Mutating a minibinder against adenosine monophosphate-protein transferase

The surface this binder covers on adenosine monophosphate-protein transferase is made of a strand near the start of the chain, the loop that follows it and the face of a neighbouring helix. It mixes charged side chains with nonpolar ones. Every structure and outcome here comes from structure prediction, and nothing has been measured in a binding experiment.

The target sequence: MQLIAVRIEKPEEINFILGQSHFIKTVEDLHEALVTAVPGIQFGLAFCEASGPALVRWSGTDDAMIELAKRNALALACGHSFIIFLGAGFYPVNVLKAVQAVPEVCRIFCATANPTEVIVAETEQGRGILGVIDGIKSKGVEGEEEIAARKALLRRFGYKL

The starting minibinder, 86 residues long: GERVRYEPLDEEARERLIELARRGDLEEQKRVVREYARRLGVDDIESVDIDIKVKKSGSGREIVFITFIVRRRGEIVEIPLTYVKR

This is the structural model for those sequences.
């Protein structure tokens, strides 16, 4: 068994969602869930089929995001994994509930725009996702100044009143 | 047919190749990729080709998608590179 850190290759501002699902229907169900949840959403998604042809299956509404999804899914090559890249201005918080409601979705590993390394175990059979390193290591615990900054940031973005 | 193998860049190679790609130095990119592929155990390299796609995101920023295509007998090693042009 081998442990491999696979870096997600993407532009800095682009968010992605990495998960696992049961079945090839994932491609169509995730597409429908996303376009229903957010009108005009720009995304690309890919799903690693885990048997038979074992191909990366894909869908999406934005050519650049589709290309990111295909390339990163193939680099991971982890059976039954899926990855969704959201175009600039589209965010996981707006779609994660819809994604998780898809019946064949088993789990979400992360949803982030941070630099991310995916920890993959490889055996003679295939590859599996053990987890993710999402962004940088914690630097400490927030104090009064950092709390105030956090509250101001959330209000500037319109997430809180 | 040929077997296709996908290999990522490590951080150092990625940074170097982005710099070269922005300068348009195709021959140096091929040299760096050839040396990188050899470190991966890819010997007897017959050619290195560069496939470049540029696509606009919804924000209007251009994303550059490069595939370095390393060919040897019976095998193709594809090494991807992605970066934002603007």
């Amino acid at each position: 068994m081998q442990l491999i850190a696979v870096r997600i290759e993407k532009p800095e501002e682009i968010n992605f969602i990495l998960g696992q699902s049961h079945f090839i229907k994932t491609v169509e169900d995730l597409h429908e869930a996303l376009v229903t949840a957010v009108p005009g959403i720009q995304f690309g998604l890919a799903f690693c089929e885990a048997s038979g042809p074992a191909l990366v299956r894909w869908s999406g509404t934005d050519d650049a995001m589709i290309e990111l999804a295909k390339r990163n899914a193939l680099a991971l090559a982890c059976g039954h994994s899926f990855i969704i890249f959201l175009g600039a201005g589209f965010y996981p918080v707006n779609v994660l509930k819809a994604v998780q409601a898809v019946p064949e979705v088993c789990r979400i590993f992360c949803a982030t725009a941070n630099p991310t390394e995916v920890i993959v175990a490889e055996t003679e059979q295939g590859r599996g996702i053990l987890g993710v390193i999402d962004g940088i290591k914690s630097k400490g615990v927030e104090g009064e100044e950092e709390i105030a900054a956090r509250k101001a940031l959330l209000r500037r973005f319109g997430y809180k009143l | 047919g040929e077997r296709v193998r996908y290999e990522p860049l490590d951080e150092e190679a990625r940074e170097r190749l982005i710099e070269l790609a922005r300068r348009g130095d195709l021959e140096e990119q091929k040299r760096v990729v050839r040396e990188y592929a050899r470190r991966l155990g890819v010997d007897d390299i017959e050619s290195v080709d560069i496939d470049i796609k540029v696509k606009k995101s919804g924000s209007g920023r251009e994303i550059v998608f490069i595939t370095f295509i390393v060919r040897r007998r019976g095998e193709i090693v594809e090494i991807p590179l992605t970066y934002v042009k603007r």

The binder meets the target mostly through its strands, with one helix also in reach. Each variant mutates the best binder so far, called the template, and is compared with it.

Does Thr82Val give the binder better affinity than the starting template has? Prediction: yes, better affinity. On the binder's fourth strand, threonine only grazes target Glu9, Leu68 and Arg71. Valine settles against target Glu9, Pro11 and Leu68 and makes a backbone hydrogen bond to Glu9. Trading a hydroxyl for a methyl probably suits the nonpolar proline and leucine. This variant becomes the template.

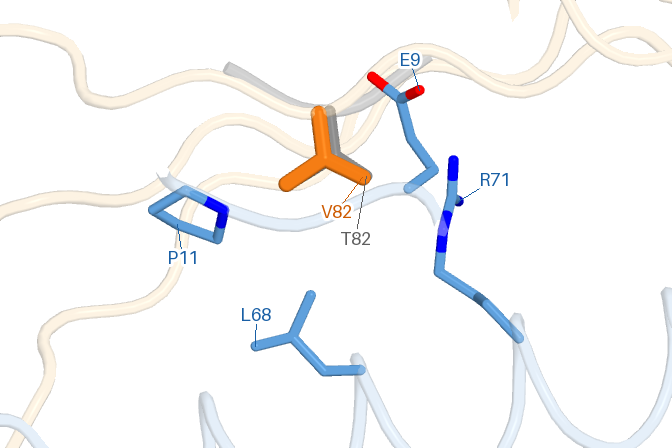
Thr82Val, with the old side chain gray, the new one orange, and target Glu9, Pro11, Leu68 and Arg71 blue. In every panel, a dashed line is a polar contact in that particular model; a bond that most other predictions lack is treated as absent in the text.

What's the effect of Val82Tyr on binding? Prediction: negative. Tyrosine touches target Glu9, Lys10, Pro11 and Leu68 and hydrogen bonds to Arg71, but the backbone bond to Glu9 goes. The binder shifts, and its Arg14 loses a salt bridge to target Glu9. The ring may be too bulky for this spot, so valine stays.

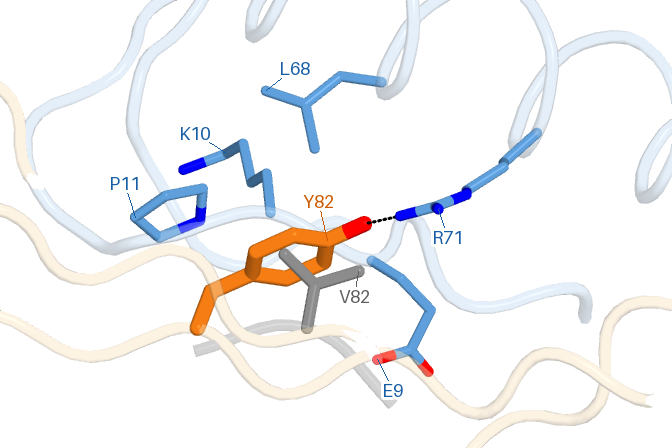
Val82Tyr with target Glu9, Lys10, Pro11, Leu68 and Arg71.

Does Tyr6Phe+Leu81Lys reduce the binder's affinity? Prediction: yes, it reduces it sharply. Tyr6, on the binder's first strand, rests on target Leu74 and Ala75, whereas phenylalanine finds no lasting contact. On the fourth strand, Lys81 hardly meets the target, much like the leucine before it. Binder Val82 also loses its backbone bond to target Glu9. Either mutation could be responsible.

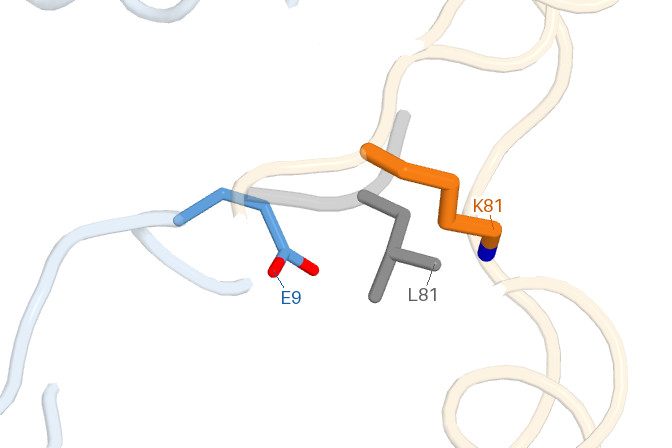
Leu81Lys with target Glu9.

Does Leu81Asp do anything to binding at all? Prediction: yes, it weakens it. Leucine only brushes target Glu9 and Arg71, while aspartate makes a backbone hydrogen bond to Arg71. The binder moves, gaining hydrogen bonds to target Glu13 but losing contacts with target Asp62, Ala64 and Glu67. Those losses appear to outweigh the gains.

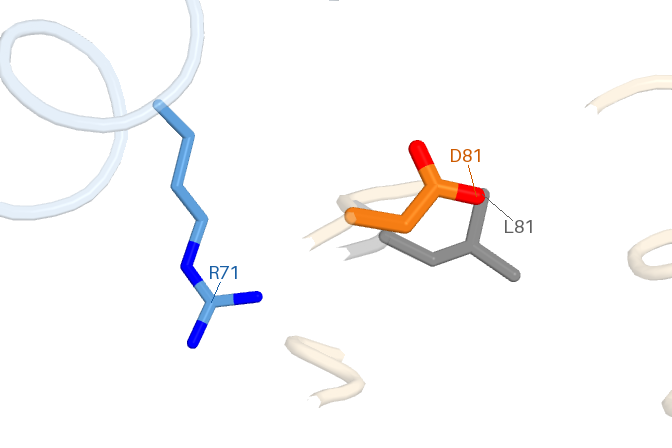
Leu81Asp with target Arg71, the old binder superimposed on the new pose.

Does Phe65Ser improve on the template's affinity? Prediction: no, far poorer affinity. From the binder's third strand, Phe65 lies across Ala64, Glu67, Leu68 and Arg71 of the target helix. With serine, the binder cannot be placed reliably. A small polar side chain presumably cannot replace the ring's broad nonpolar surface.

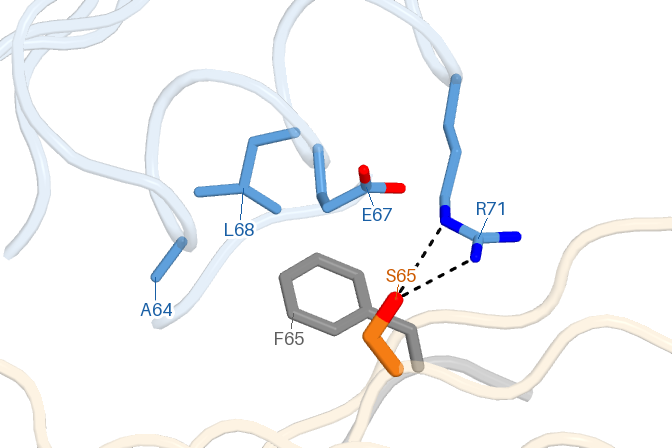
Phe65Ser with target Ala64, Glu67, Leu68 and Arg71.

What's the effect of Arg14Pro+Lys55Arg on binding? Prediction: strongly negative. In the template, Arg14 on the binder's first helix forms a salt bridge with target Glu9, and Lys55 on its second strand lies against target Asp63, Ala64 and Glu67. The variant has no dependable pose to inspect. Proline removes a charge and tends to disrupt helices, making it a plausible cause, though the mutations are not separated here.

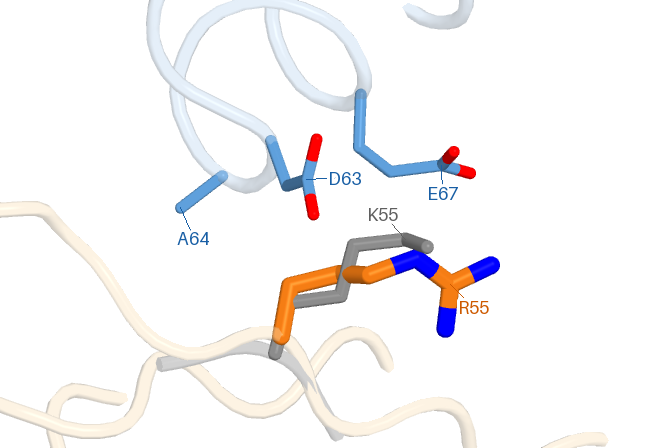
Lys55Arg with target Asp63, Ala64 and Glu67.

Does Glu11Met reduce affinity for the target? Prediction: no, it raises it. Glutamate at this position on the binder's first helix has no consistent partner, while methionine leans on target Arg7. Arginine has a hydrocarbon stem beneath its charged tip, and a flexible nonpolar side chain may fit well along it. Met11 joins Val82 in the template.

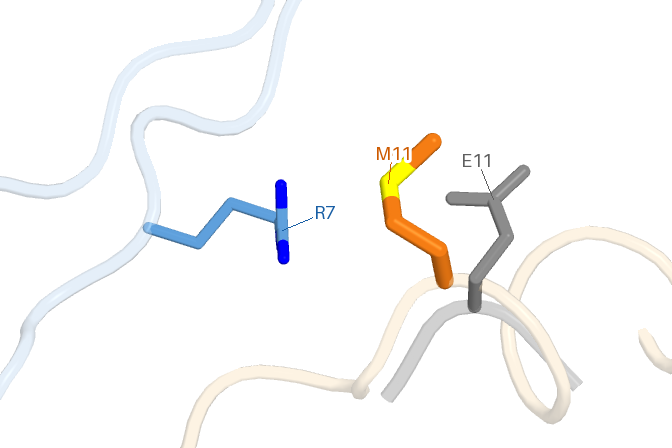
Glu11Met with target Arg7.

Does Phe65Leu change binding at all? Prediction: yes, it weakens it greatly. Leucine keeps the contact with target Glu67 but gives up Ala64, Leu68 and Arg71, and binder Lys53 ends up near the like-charged target Arg71. Being hydrophobic seems insufficient here without the reach and flat face of the ring.

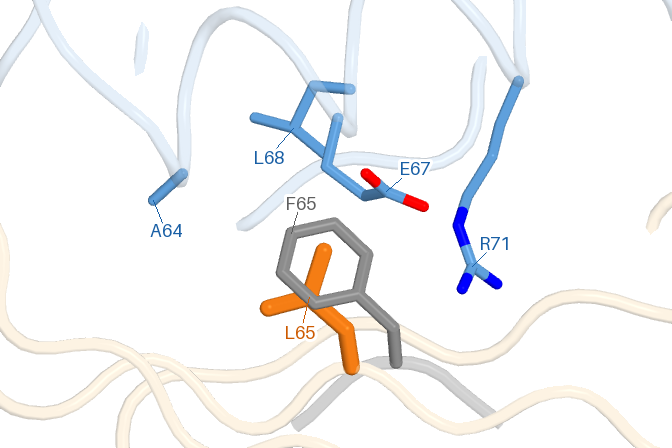
Phe65Leu with target Ala64, Glu67, Leu68 and Arg71.

Does Leu9Val+Met11Asp give better affinity than the template? Prediction: no, poorer affinity. Binder position 9, in a loop, only skims target Arg7 with either side chain. Asp11 replaces methionine's packing against that arginine with a salt bridge, and binder Arg14 loses its hydrogen bond to the backbone of target Lys10. The new charge pair apparently fails to make up for what is lost.

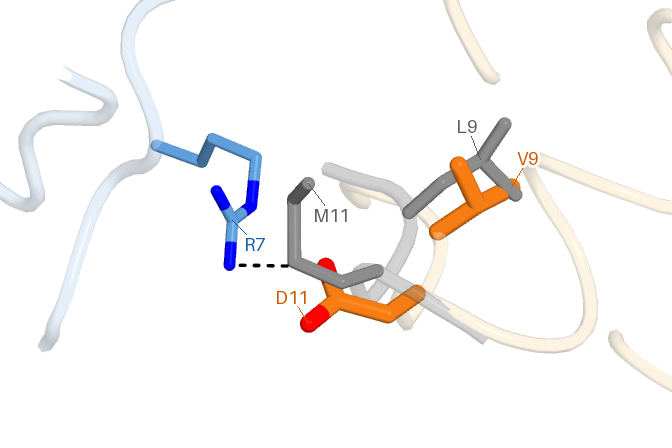
Leu9Val+Met11Asp with target Arg7.

What does Arg14Tyr do to binding? Prediction: the effect is strongly negative. Arginine lies against target Glu9, pairs with its charge and hydrogen bonds to the backbone of target Lys10. Tyrosine holds none of these contacts. Binder Met11 also lets go of target Arg7, and binder Val82 of target Pro11, suggesting that the long, positive arginine steadies the surrounding interface.

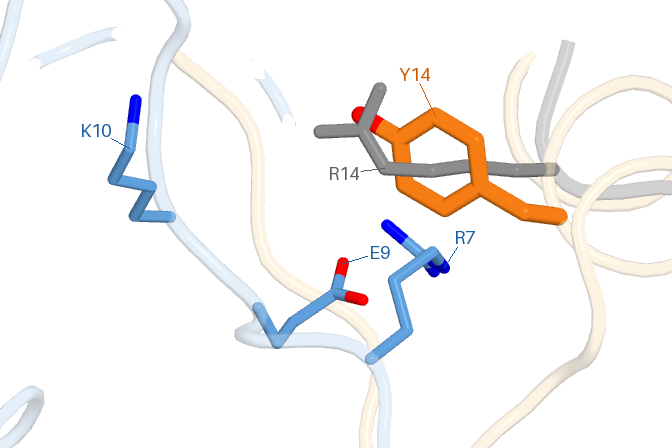
Arg14Tyr with target Arg7, Glu9 and Lys10.

Does Lys55Arg+Ile66Tyr lower the binder's affinity? Prediction: yes, it lowers it. Binder Lys55 touches target Ala64 and Glu67, but arginine keeps only Ala64. On the binder's third strand, position 66 retains its backbone hydrogen bond to target Arg71, and elsewhere binder Leu9 gains one to target Arg7. The thinner packing at 55 may matter, but the tyrosine could also contribute.

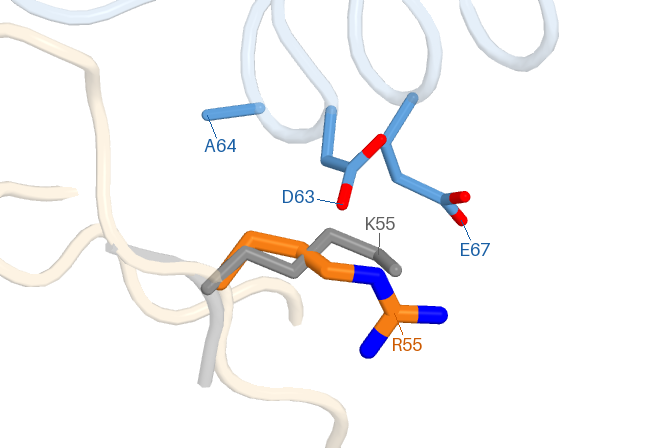
Lys55Arg with target Asp63, Ala64 and Glu67.

Does Leu9Tyr make any difference to binding? Prediction: yes, it weakens it a great deal. The binder's loop leucine has only a glancing contact with target Arg7, and tyrosine has no stable one. The pose changes, and binder Arg14 stops packing against target Glu9. Perhaps the loop cannot house a large ring without disturbing the nearby helix.

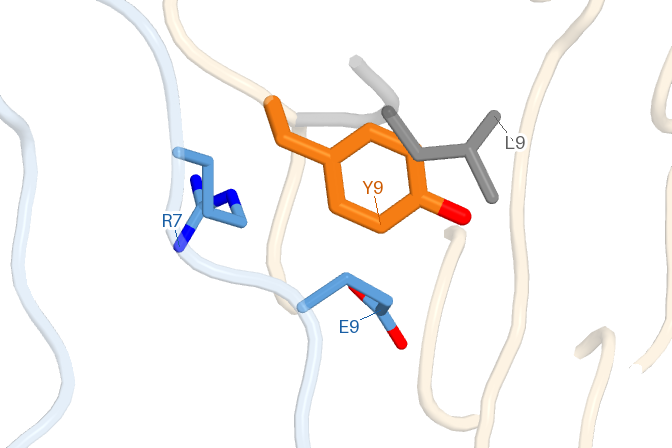
Leu9Tyr with target Arg7 and Glu9.

Does Met11Asp alone give better affinity? Prediction: no, poorer affinity. Aspartate again swaps packing against target Arg7 for a salt bridge, while binder Arg14 loses its packing with target Glu9 and its bond to target Lys10. This mutation is thus unfavorable even without Leu9Val. Methionine outperforms both acidic residues here, possibly because an exposed charge pair gains little over contact with water.

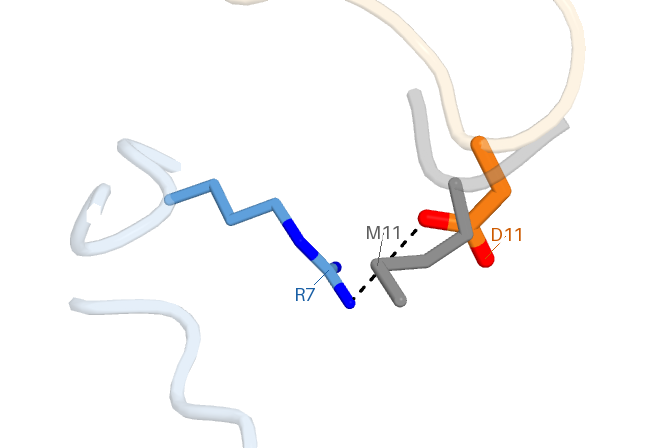
Met11Asp with target Arg7.

What's the effect of Ser57Val on binding? Prediction: strongly negative. The serine, on the binder's second strand, sits at the fringe of target Asp62 and Ala64, yet valine leaves the binder's placement uncertain. Such light contacts do not explain so large a loss.

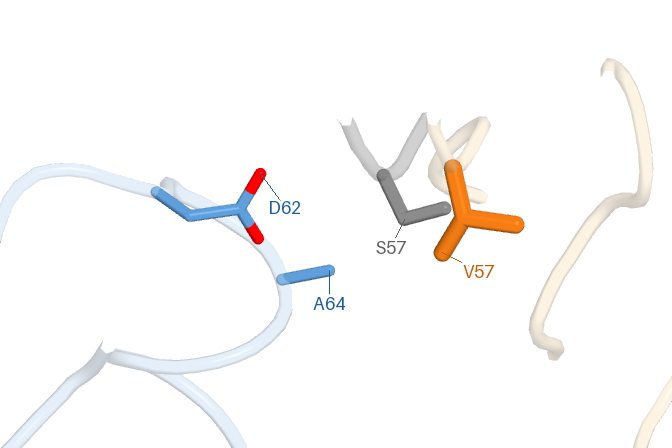
Ser57Val with target Asp62 and Ala64.

Does Val82Thr reduce affinity? Prediction: yes, it reduces it. The restored threonine keeps valine's backbone bond to target Glu9 and its packing with Glu9, Pro11 and Leu68, so the contacts alone give no reason. A likely one is the cost of holding a hydroxyl against a nonpolar patch, which agrees with the first variant.

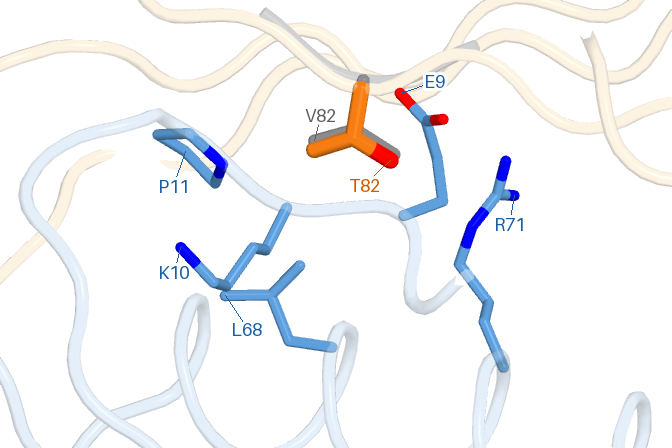
Val82Thr with target Glu9, Lys10, Pro11, Leu68 and Arg71.

Does Pro8Ser+Lys55Leu do anything to binding? Prediction: yes, it strengthens it. The binder's loop proline scarcely reaches target Ala5 and Arg7, whereas serine nestles against Arg7 and hydrogen bonds to its backbone. Binder Leu9 adds a backbone bond to the same residue. Leu55 covers target Ala64 and Glu67 as lysine does, and binder Lys53 gains packing against Glu67, although binder Ile66 loses its backbone bond to target Arg71. A more adaptable loop, a nonpolar side chain at 55 or both could account for the gain. Both mutations enter the template.

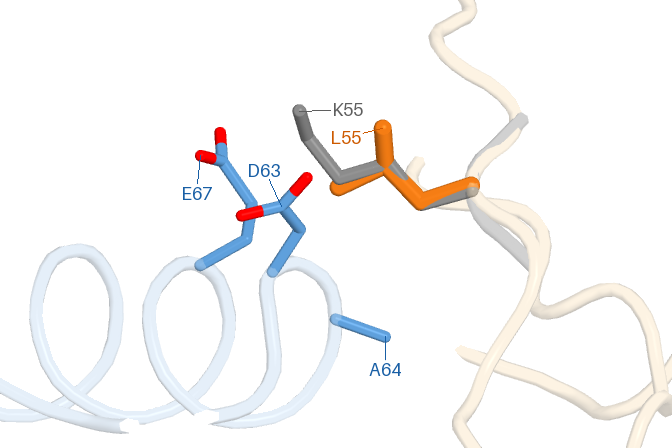
Lys55Leu with target Asp63, Ala64 and Glu67.

Does Leu81Tyr give better affinity than this template has? Prediction: no, far poorer affinity. Tyrosine presses on target Glu9, which leucine only brushes, and binder Ile66 regains its bond to target Arg71. However, binder Arg14 and Pro80 both lose their packing with Glu9, and Arg14 its bond to target Lys10. The ring seems to make its contact at their expense.

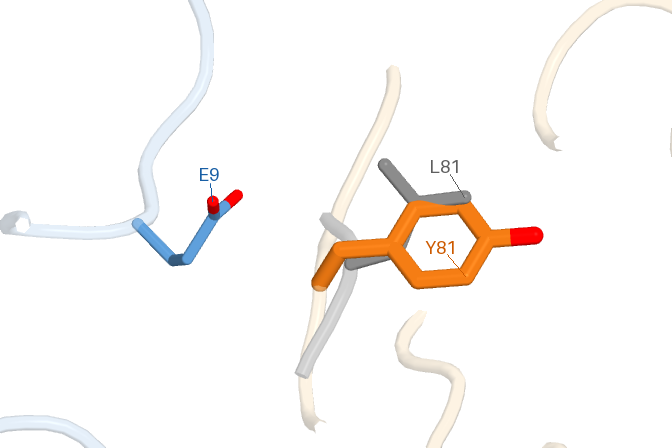
Leu81Tyr with target Glu9.

What's the effect of Phe65Leu+Pro80Ile on binding? Prediction: strongly negative. On the binder's fourth strand, Ile80 keeps proline's contact with target Glu9 and adds Arg71, which also forms a salt bridge with binder Glu78. But Leu65 again reaches only target Glu67. Since Phe65Leu is very costly alone, it probably drives this loss too.

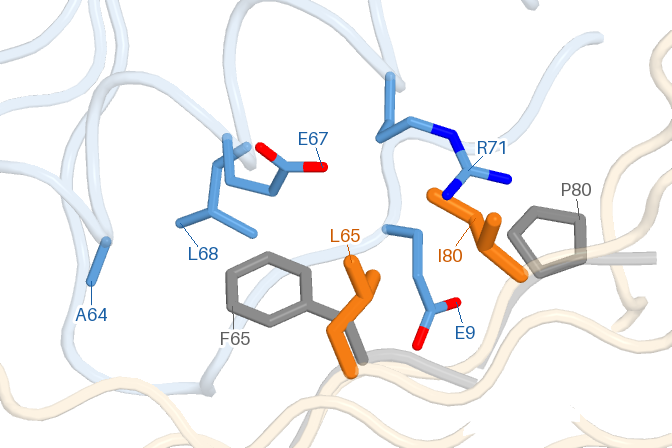
Phe65Leu+Pro80Ile with target Glu9, Ala64, Glu67, Leu68 and Arg71.

The best design overall is Pro8Ser+Glu11Met+Lys55Leu+Thr82Val. It is predicted to bind far better than the starting minibinder, and its interface is modelled with confidence.

Its sequence: GERVRYESLDMEARERLIELARRGDLEEQKRVVREYARRLGVDDIESVDIDIKVLKSGSGREIVFITFIVRRRGEIVEIPLVYVKR

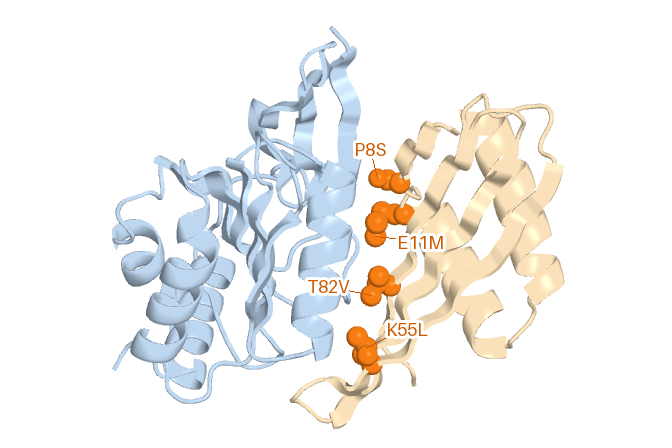
The final complex, with the target pale blue, the binder pale orange and the side chains that differ from the start as orange spheres.

Against the target helix, the predictions favor phenylalanine at binder position 65, spanning target Ala64, Glu67, Leu68 and Arg71. Around it, the best design has Tyr6 on target Leu74 and Ala75, Leu55 on target Ala64 and Glu67, Lys53 paired with target Glu67, and Thr67 bonded to target Arg71.

Along the target's strand and loop, they favor a compact nonpolar valine at binder position 82 beside target Pro11, arginine at 14 to engage target Glu9 and the Lys10 backbone, and methionine at 11 against target Arg7. Binder Ser8 adds a hydrogen bond there, though its benefit is seen only together with Leu55.

They disfavor shrinking binder Phe65, replacing Arg14, an acid at 11, threonine or tyrosine at 82, and tyrosine at 9. Binder Ser57 and Leu81 also look best left alone, despite their slight contact with the target. In these models, a new salt bridge or hydrogen bond is seldom worth disturbing the packing already in place.